# Editing a nanobody against an anti-sigma factor antagonist

The target was an anti-sigma factor antagonist from Actinomycetes, possibly one domain of the full protein. Its binding site lay mostly on helices and their neighboring loops, and mixed hydrophobic side chains with polar and charged ones.

Target sequence: MKLTVATTERDDVTIVTVSGEVDVYTAPQLRSALEERIAAGHTAIIVDLQGVGFLDSTGLGVLVGRLKAVKKVDGWLRVVCTNERILRLFGITGLDRVLPIHESVDAALAAGPDDFLEPDVPA

Starting nanobody: QLQLVESGGGLVQAGGSMRLSCAASGSIIGYFMGWHRQAPGKQRELVAAILDDVTTYDDSVKGRFTISRDNTKNTVYLQMNSLKVEDTAVYYCARLRIGPHDEFYWGQGTQVTVSS

Co-folded model of the target and the binder:
Amino acid sequence: MKLTVATTERDDVTIVTVSGEVDVYTAPQLRSALEERIAAGHTAIIVDLQGVGFLDSTGLGVLVGRLKAVKKVDGWLRVVCTNERILRLFGITGLDRVLPIHESVDAALAAGPDDFLEPDVPA
Amino acid sequence: QLQLVESGGGLVQAGGSMRLSCAASGSIIGYFMGWHRQAPGKQRELVAAILDDVTTYDDSVKGRFTISRDNTKNTVYLQMNSLKVEDTAVYYCARLRIGPHDEFYWGQGTQVTVSS
């Protein structure tokens, strides 16, 4: 098990700092941490992936699933990621169109509304 | 080696509907499955993607296109409604494995032509 998930609060924003590798064996730990914060009413969330060296499809699915969950309660979820390989994977899978990705925690805190990611009412 | 075979393309009038299918020769469970399209003279672009029950769509197709899958048939679908002339393109199925070594498989493509 090579994943560390640390949760801190900064003003009204929950910062979830992830270090290590996110795969099928460790992704449930990340999912549970995010689920617990959302269930506790903490719906302004930054997931800091700067310490993550490996992220697979299971981990990506956790992030998008938690984004969808938090949006249902009018919250937001922003990602901090600087790893070029992981950023390329976000682009190729289209997840950068649904996950707001920032280069730092400070940038994610300062961001305006996530307007390109607002769910539209289906026609 | 993995094969992805698209079917269901053809000619359709604007405002019409069409359903594309992508049959994979292997499992699609745990992979990003996607539809991309390439119009003449343009770069291939993402249309829709699915991982488990999580879907993403290009803004130009939201509300009109629906991606889905059947894991027991290793098949991915793209339901295209309210088709526009600008949807005319070759549509490619893709299977992506995200991991230590990314794997990227494309189908041969199926032509979709929307006439006015």

All structures and binding effects described here were computed rather than measured. Residues are numbered sequentially along each chain, not by an antibody scheme.

At the start, the binder's Phe32 in CDR1 rested against target Ser57, Leu60, Thr93 and Leu95. CDR2 met target Val64, Arg97 and Val98, while CDR3 reached target Phe54, Arg85, Leu89 and Ile92, among others. Each design was made from the best binder so far, the incumbent, and compared with it.

## 1. A49L/D58K

A49L/D58K, in CDR2, was predicted to impair binding. Binder Ala49 had grazed target Thr93, and binder Asp58 had formed a salt bridge with target Arg97. The variant had no reliable pose, so crowding by leucine and repulsion between lysine and arginine both remained possible causes.

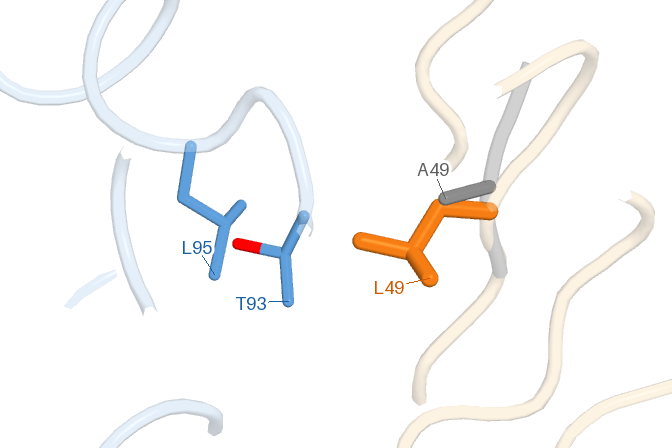
A49L near target Thr93 and Leu95, with the old side chain gray, the new one orange and target residues blue. The close-ups each come from a single predicted structure, whose polar contacts are dashed; some don't hold up in repeat predictions, and the text doesn't count them.

## 2. L51S/V54K

The CDR2 pair L51S/V54K was computed to be unfavorable. Binder Leu51 had lightly touched target Ser57 and Gly61, while binder Val54 lay against target Val64. The variant could not be placed confidently. Either polar replacement may have suited this largely nonpolar helix face poorly.

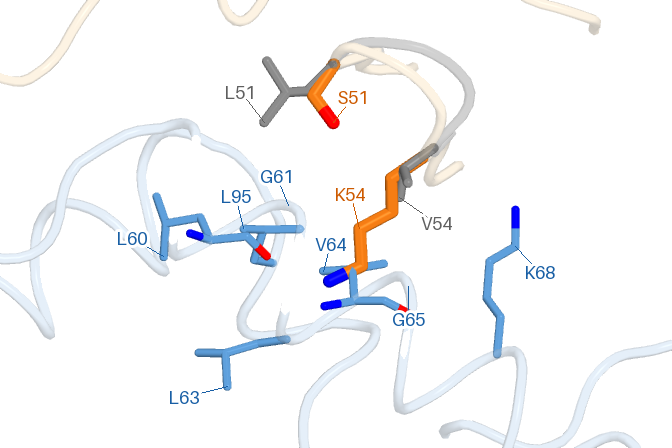
L51S/V54K overlaid on the incumbent's pose, near target Leu60, Gly61, Val64 and Lys68.

## 3. P100V

P100V, in CDR3, left predicted binding about the same, and the incumbent stayed. Proline had rested on target Phe54, whereas valine only brushed target Phe54 and Arg85, suggesting that the proline's contact contributed little.

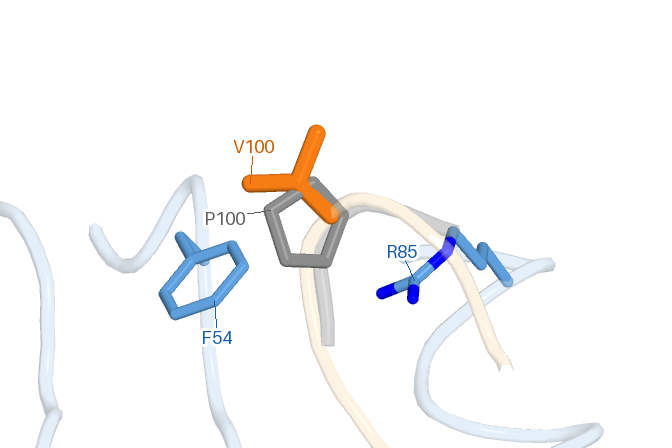
P100V beside target Phe54 and Arg85.

## 4. F32K

With F32K in CDR1, the modelled interface deteriorated. Phenylalanine had covered target Ser57, Leu60, Thr93 and Leu95, and lysine gave no dependable pose. Burying a charge without a partner is costly, which probably told against it here.

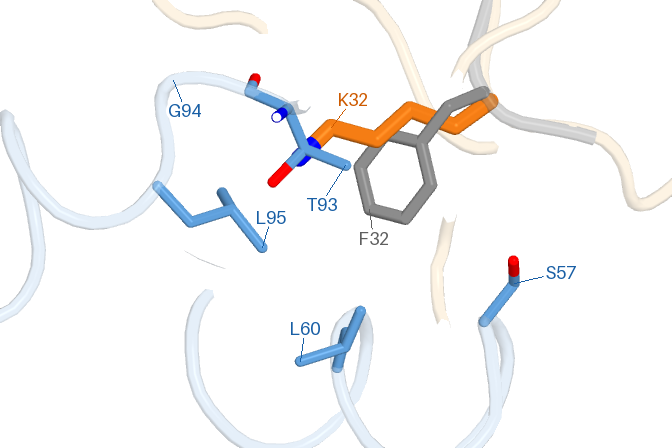
F32K overlaid on the incumbent's pose, near target Ser57, Leu60, Thr93 and Leu95.

## 5. V54L/G99Q

V54L/G99Q was computed to be neutral and was not kept. In CDR2, leucine preserved valine's contact with target Val64. In CDR3, glutamine lost glycine's backbone hydrogen bond to target Arg85, and binder Pro100 left target Phe54, at no apparent net cost.

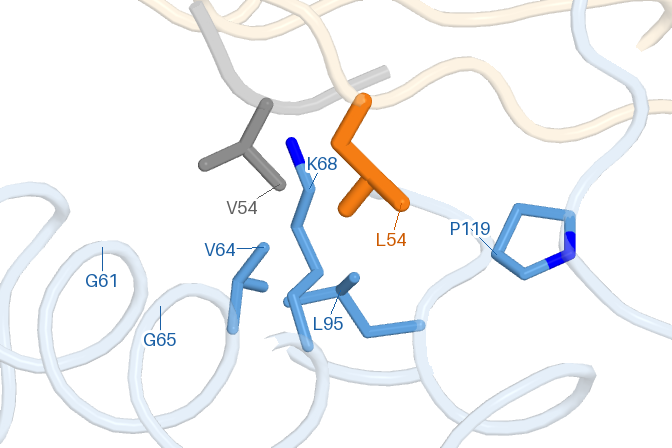
V54L near target Gly61, Val64 and Lys68.

## 6. D102E

The CDR3 edit D102E made little difference to predicted binding and was set aside. The longer glutamate kept the salt bridge to target Arg85, added one to target Arg88 and touched target Leu89. Losses elsewhere may have offset this: binder Ile98 and Pro100 parted from target Leu89 and Phe54, respectively.

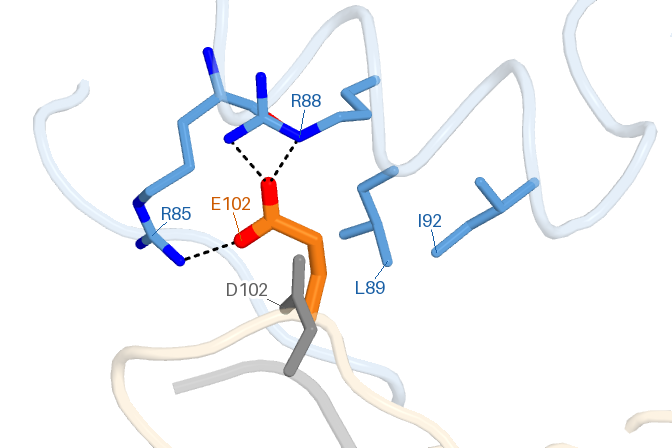
D102E beside target Arg85, Arg88 and Leu89.

## 7. L96F

After L96F in CDR3, the modelled interface was about as good as before, so the starting design remained the incumbent. Leucine had contacted target Ile92 and Thr93, while the larger ring retained only Ile92.

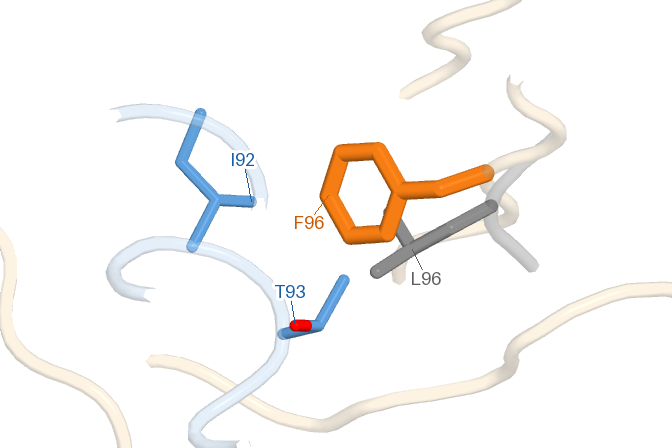
L96F beside target Ile92 and Thr93.

## 8. D102Y

D102Y was predicted to improve binding and became the incumbent. In place of the salt bridge to target Arg85, tyrosine lay against target Arg85 and Leu89 and hydrogen-bonded to the backbone of target Leu55. Since glutamate's extra salt bridge had brought no net gain, a ring with a polar tip seemed to suit this spot better than a charge.

Other contacts shifted too. Binder Leu51 settled onto target Leu60 and Gly61, while binder Phe32, Ile98 and Pro100 left target Leu60, Leu89 and Phe54, respectively.

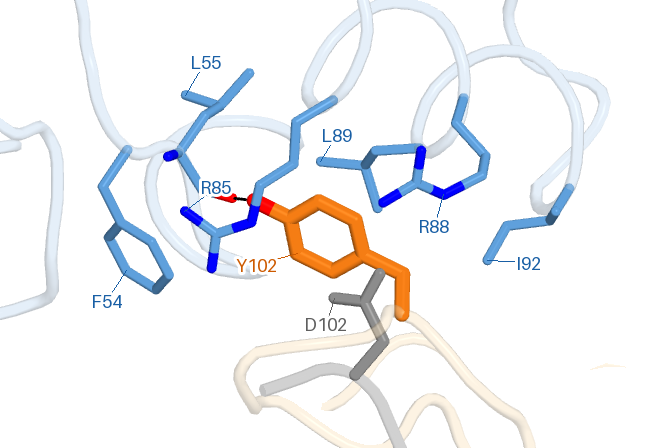
D102Y among target Phe54, Leu55, Arg85 and Leu89.

## 9. T55K

T55K, in CDR2, had no clear computed effect and was dropped. Threonine had skimmed target Val121, and lysine was similarly loose against target Pro119, Asp120 and Pro122, forming no salt bridge.

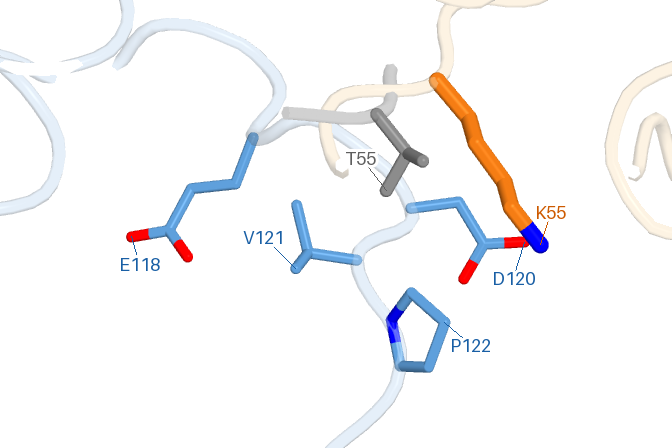
T55K near target Glu118, Asp120, Val121 and Pro122.

## 10. L51H

The modelled interface deteriorated with L51H in CDR2. Leucine had been seated against target Ser57, Leu60 and Gly61, but histidine yielded no trustworthy pose. A glycine leaves the helix surface open to close approach, and an aliphatic side chain may have fitted there better than a polar ring.

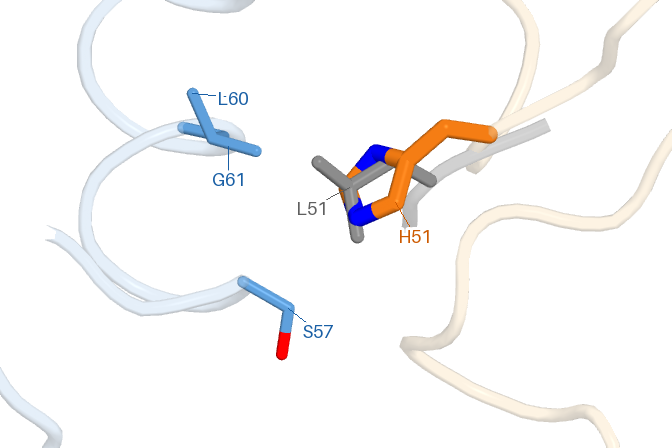
L51H beside target Ser57, Leu60 and Gly61.

## 11. Y31Q/F104R

Y31Q/F104R was predicted to impair binding severely. Binder Tyr31 in CDR1 had only grazed target Ser57, whereas binder Phe104 in CDR3 had rested on target Ile92. No reliable pose emerged. Putting a charge against isoleucine was a plausible cause, but neither edit was tested alone.

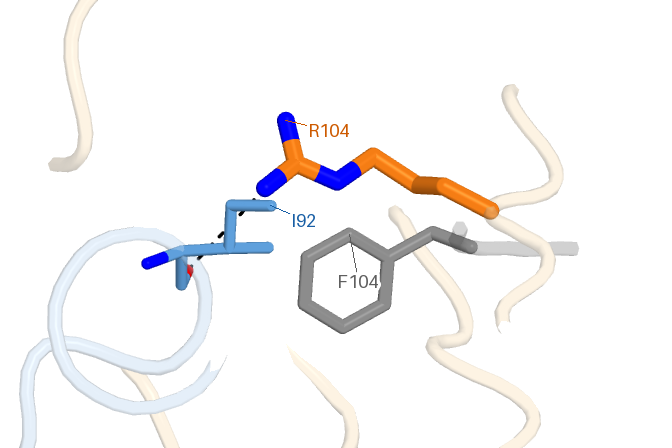
F104R beside target Ile92.

## 12. F32D

F32D was computed to be strongly unfavorable. The incumbent's phenylalanine had contacted target Thr93 and Leu95, and the aspartate variant could not be positioned with confidence. Charges of both signs had now fared badly here, pointing to a need for a nonpolar side chain.

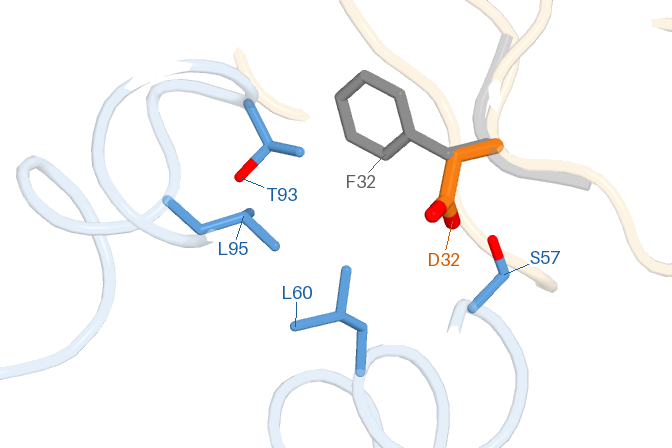
F32D overlaid on the incumbent's pose, near target Ser57, Leu60, Thr93 and Leu95.

## 13. I29T/Y57N

With I29T/Y57N, the modelled interface improved, and both edits were carried forward. Binder position 29 in CDR1 had no persistent target contact before or after. In CDR2, Asn57 brushed target Leu117 and Asp120, where tyrosine had held no stable contact. Binder Tyr102 gained packing against target Leu55, and binder Phe32 left target Leu95. These small changes did not clearly explain the gain.

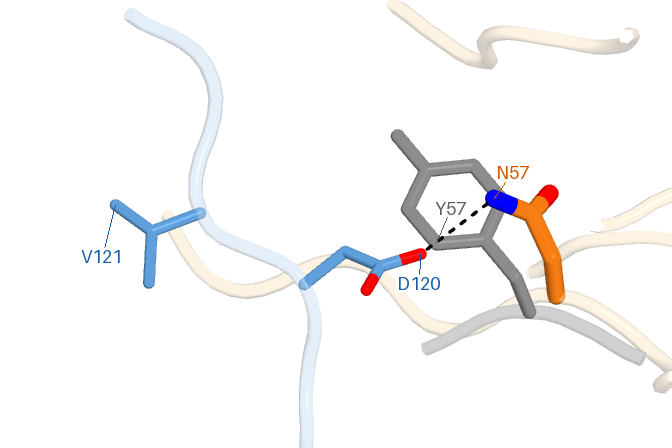
Y57N near target Asp120 and Val121.

## 14. P100R

P100R, in CDR3, was predicted to impair binding. Arginine kept the backbone hydrogen bond that proline by then made to target Arg85, and added a salt bridge to target Glu21 and packing on target Phe54. Binder Thr56 and Leu96 also gained contacts.

However, binder Leu51 and Val54 left target Gly61 and Pro119, respectively, and binder Thr55 lost a backbone hydrogen bond with target Asp120. These CDR2 losses may have outweighed the gains.

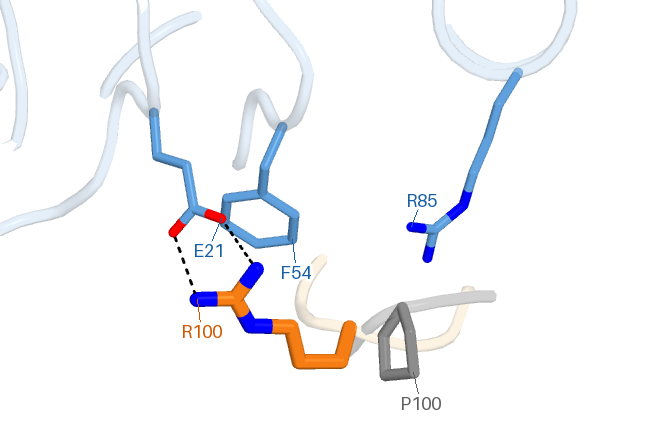
P100R beside target Glu21, Phe54 and Arg85.

## 15. R97P/P100R

The CDR3 pair R97P/P100R was computed to be favorable and became the incumbent. Binder Arg97 had made no lasting contact, and proline just reached target Ser57. Binder Arg100 again engaged target Glu21, Phe54 and Arg85, though close to the last one's like charge. Binder Ile98 gained target Thr58, and binder Gly99 formed a backbone hydrogen bond to target Asp56, while binder Val54, Leu96 and Tyr102 lost some packing.

Comparison with design 14 showed that R97P made the difference when Arg100 was present, perhaps by restricting the loop to a suitable shape. R97P was not tested alone.

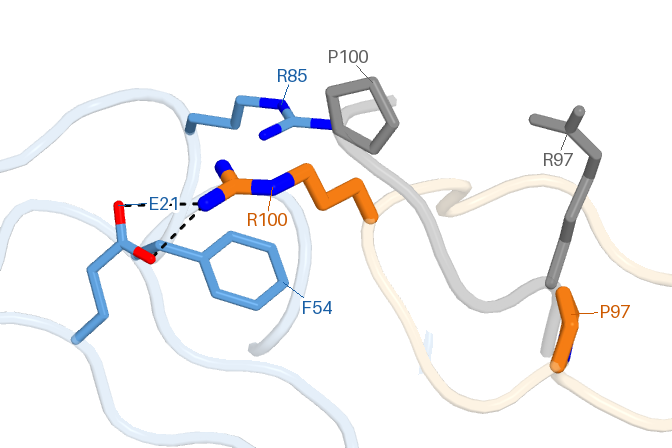
R97P/P100R with target Glu21, Phe54 and Arg85.

## 16. F32I

F32I, in CDR1, was predicted to improve binding and was kept. Isoleucine held the contact with target Thr93 and added target Ser57. Binder Thr56 gained target Gly94, while binder Leu51 left target Leu60. Unlike lysine and aspartate, isoleucine preserved the position's nonpolar character, and its compact shape may have fitted better than the ring.

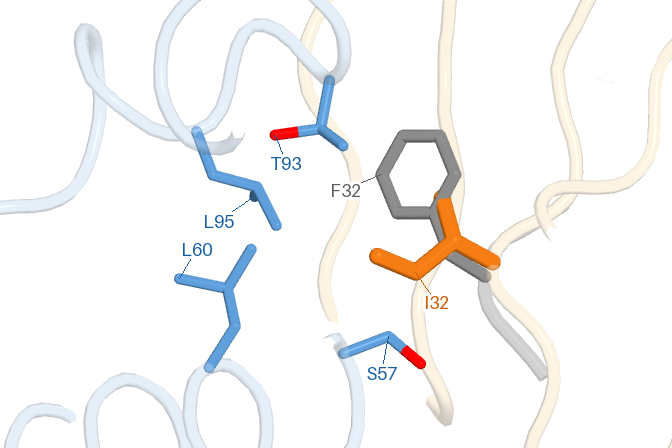
F32I among target Ser57, Leu60, Thr93 and Leu95.

## 17. L51F

L51F, in CDR2, was computed to be unfavorable. Leucine had contacted target Gly61 and Leu95, and phenylalanine kept only Gly61, although binder Asn57 gained a backbone hydrogen bond to target Arg97. Hydrophobicity alone seemed insufficient: as with histidine, a flat ring may have been a poor substitute for leucine's branched shape.

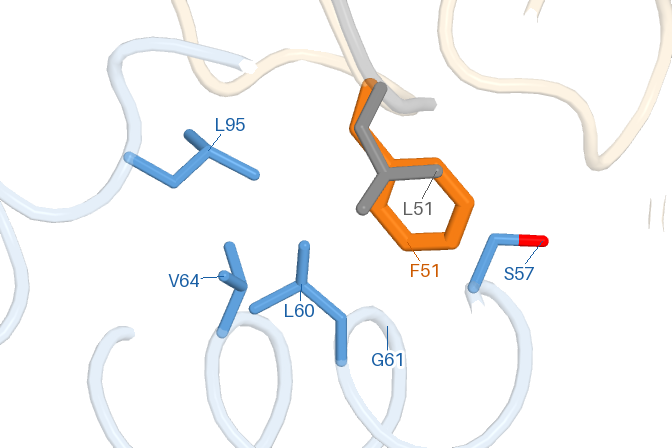
L51F near target Leu60, Gly61, Val64 and Leu95.

## What the predictions favored

The best design came from design 16 and carried I29T/F32I/Y57N/R97P/P100R/D102Y. Its predicted binding was far better than the starting nanobody's, with moderate confidence in the modelled interface.

Final sequence: QLQLVESGGGLVQAGGSMRLSCAASGSITGYIMGWHRQAPGKQRELVAAILDDVTTNDDSVKGRFTISRDNTKNTVYLQMNSLKVEDTAVYYCARLPIGRHYEFYWGQGTQVTVSS

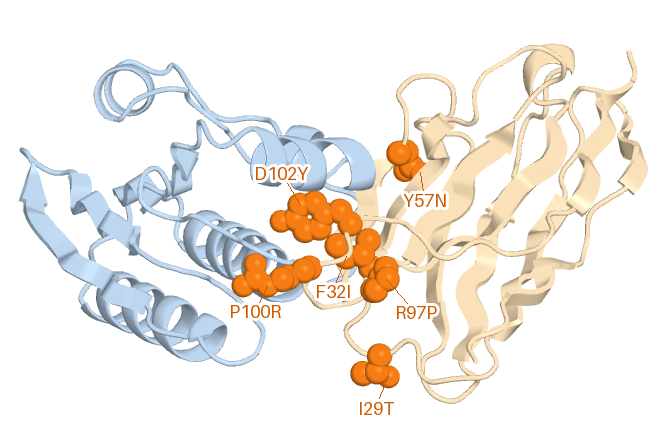
The final complex, with the target pale blue, the binder pale orange and side chains that differ from the start as orange spheres.

Against the target's helices, the predictions favored branched nonpolar side chains: binder Ile32 on target Ser57 and Thr93, and binder Leu51 on target Gly61 and Leu95. Binder Val54 and Phe104 covered target Val64 and Ile92, respectively, though both were edited only in pairs. Binder Asp53 and Asp59, never varied, formed salt bridges with target Lys68 and Arg97.

In CDR3, the predictions favored tyrosine at 102, which packed against target Phe54 and Leu89 and hydrogen-bonded to the backbone of target Leu55. Arginine at binder position 100 reached target Glu21 but was favored only alongside binder Pro97. The predictions argued against charge at binder position 32, rings at 51 and, less certainly, serine at 51 or positive charges at 54, 58 and 104.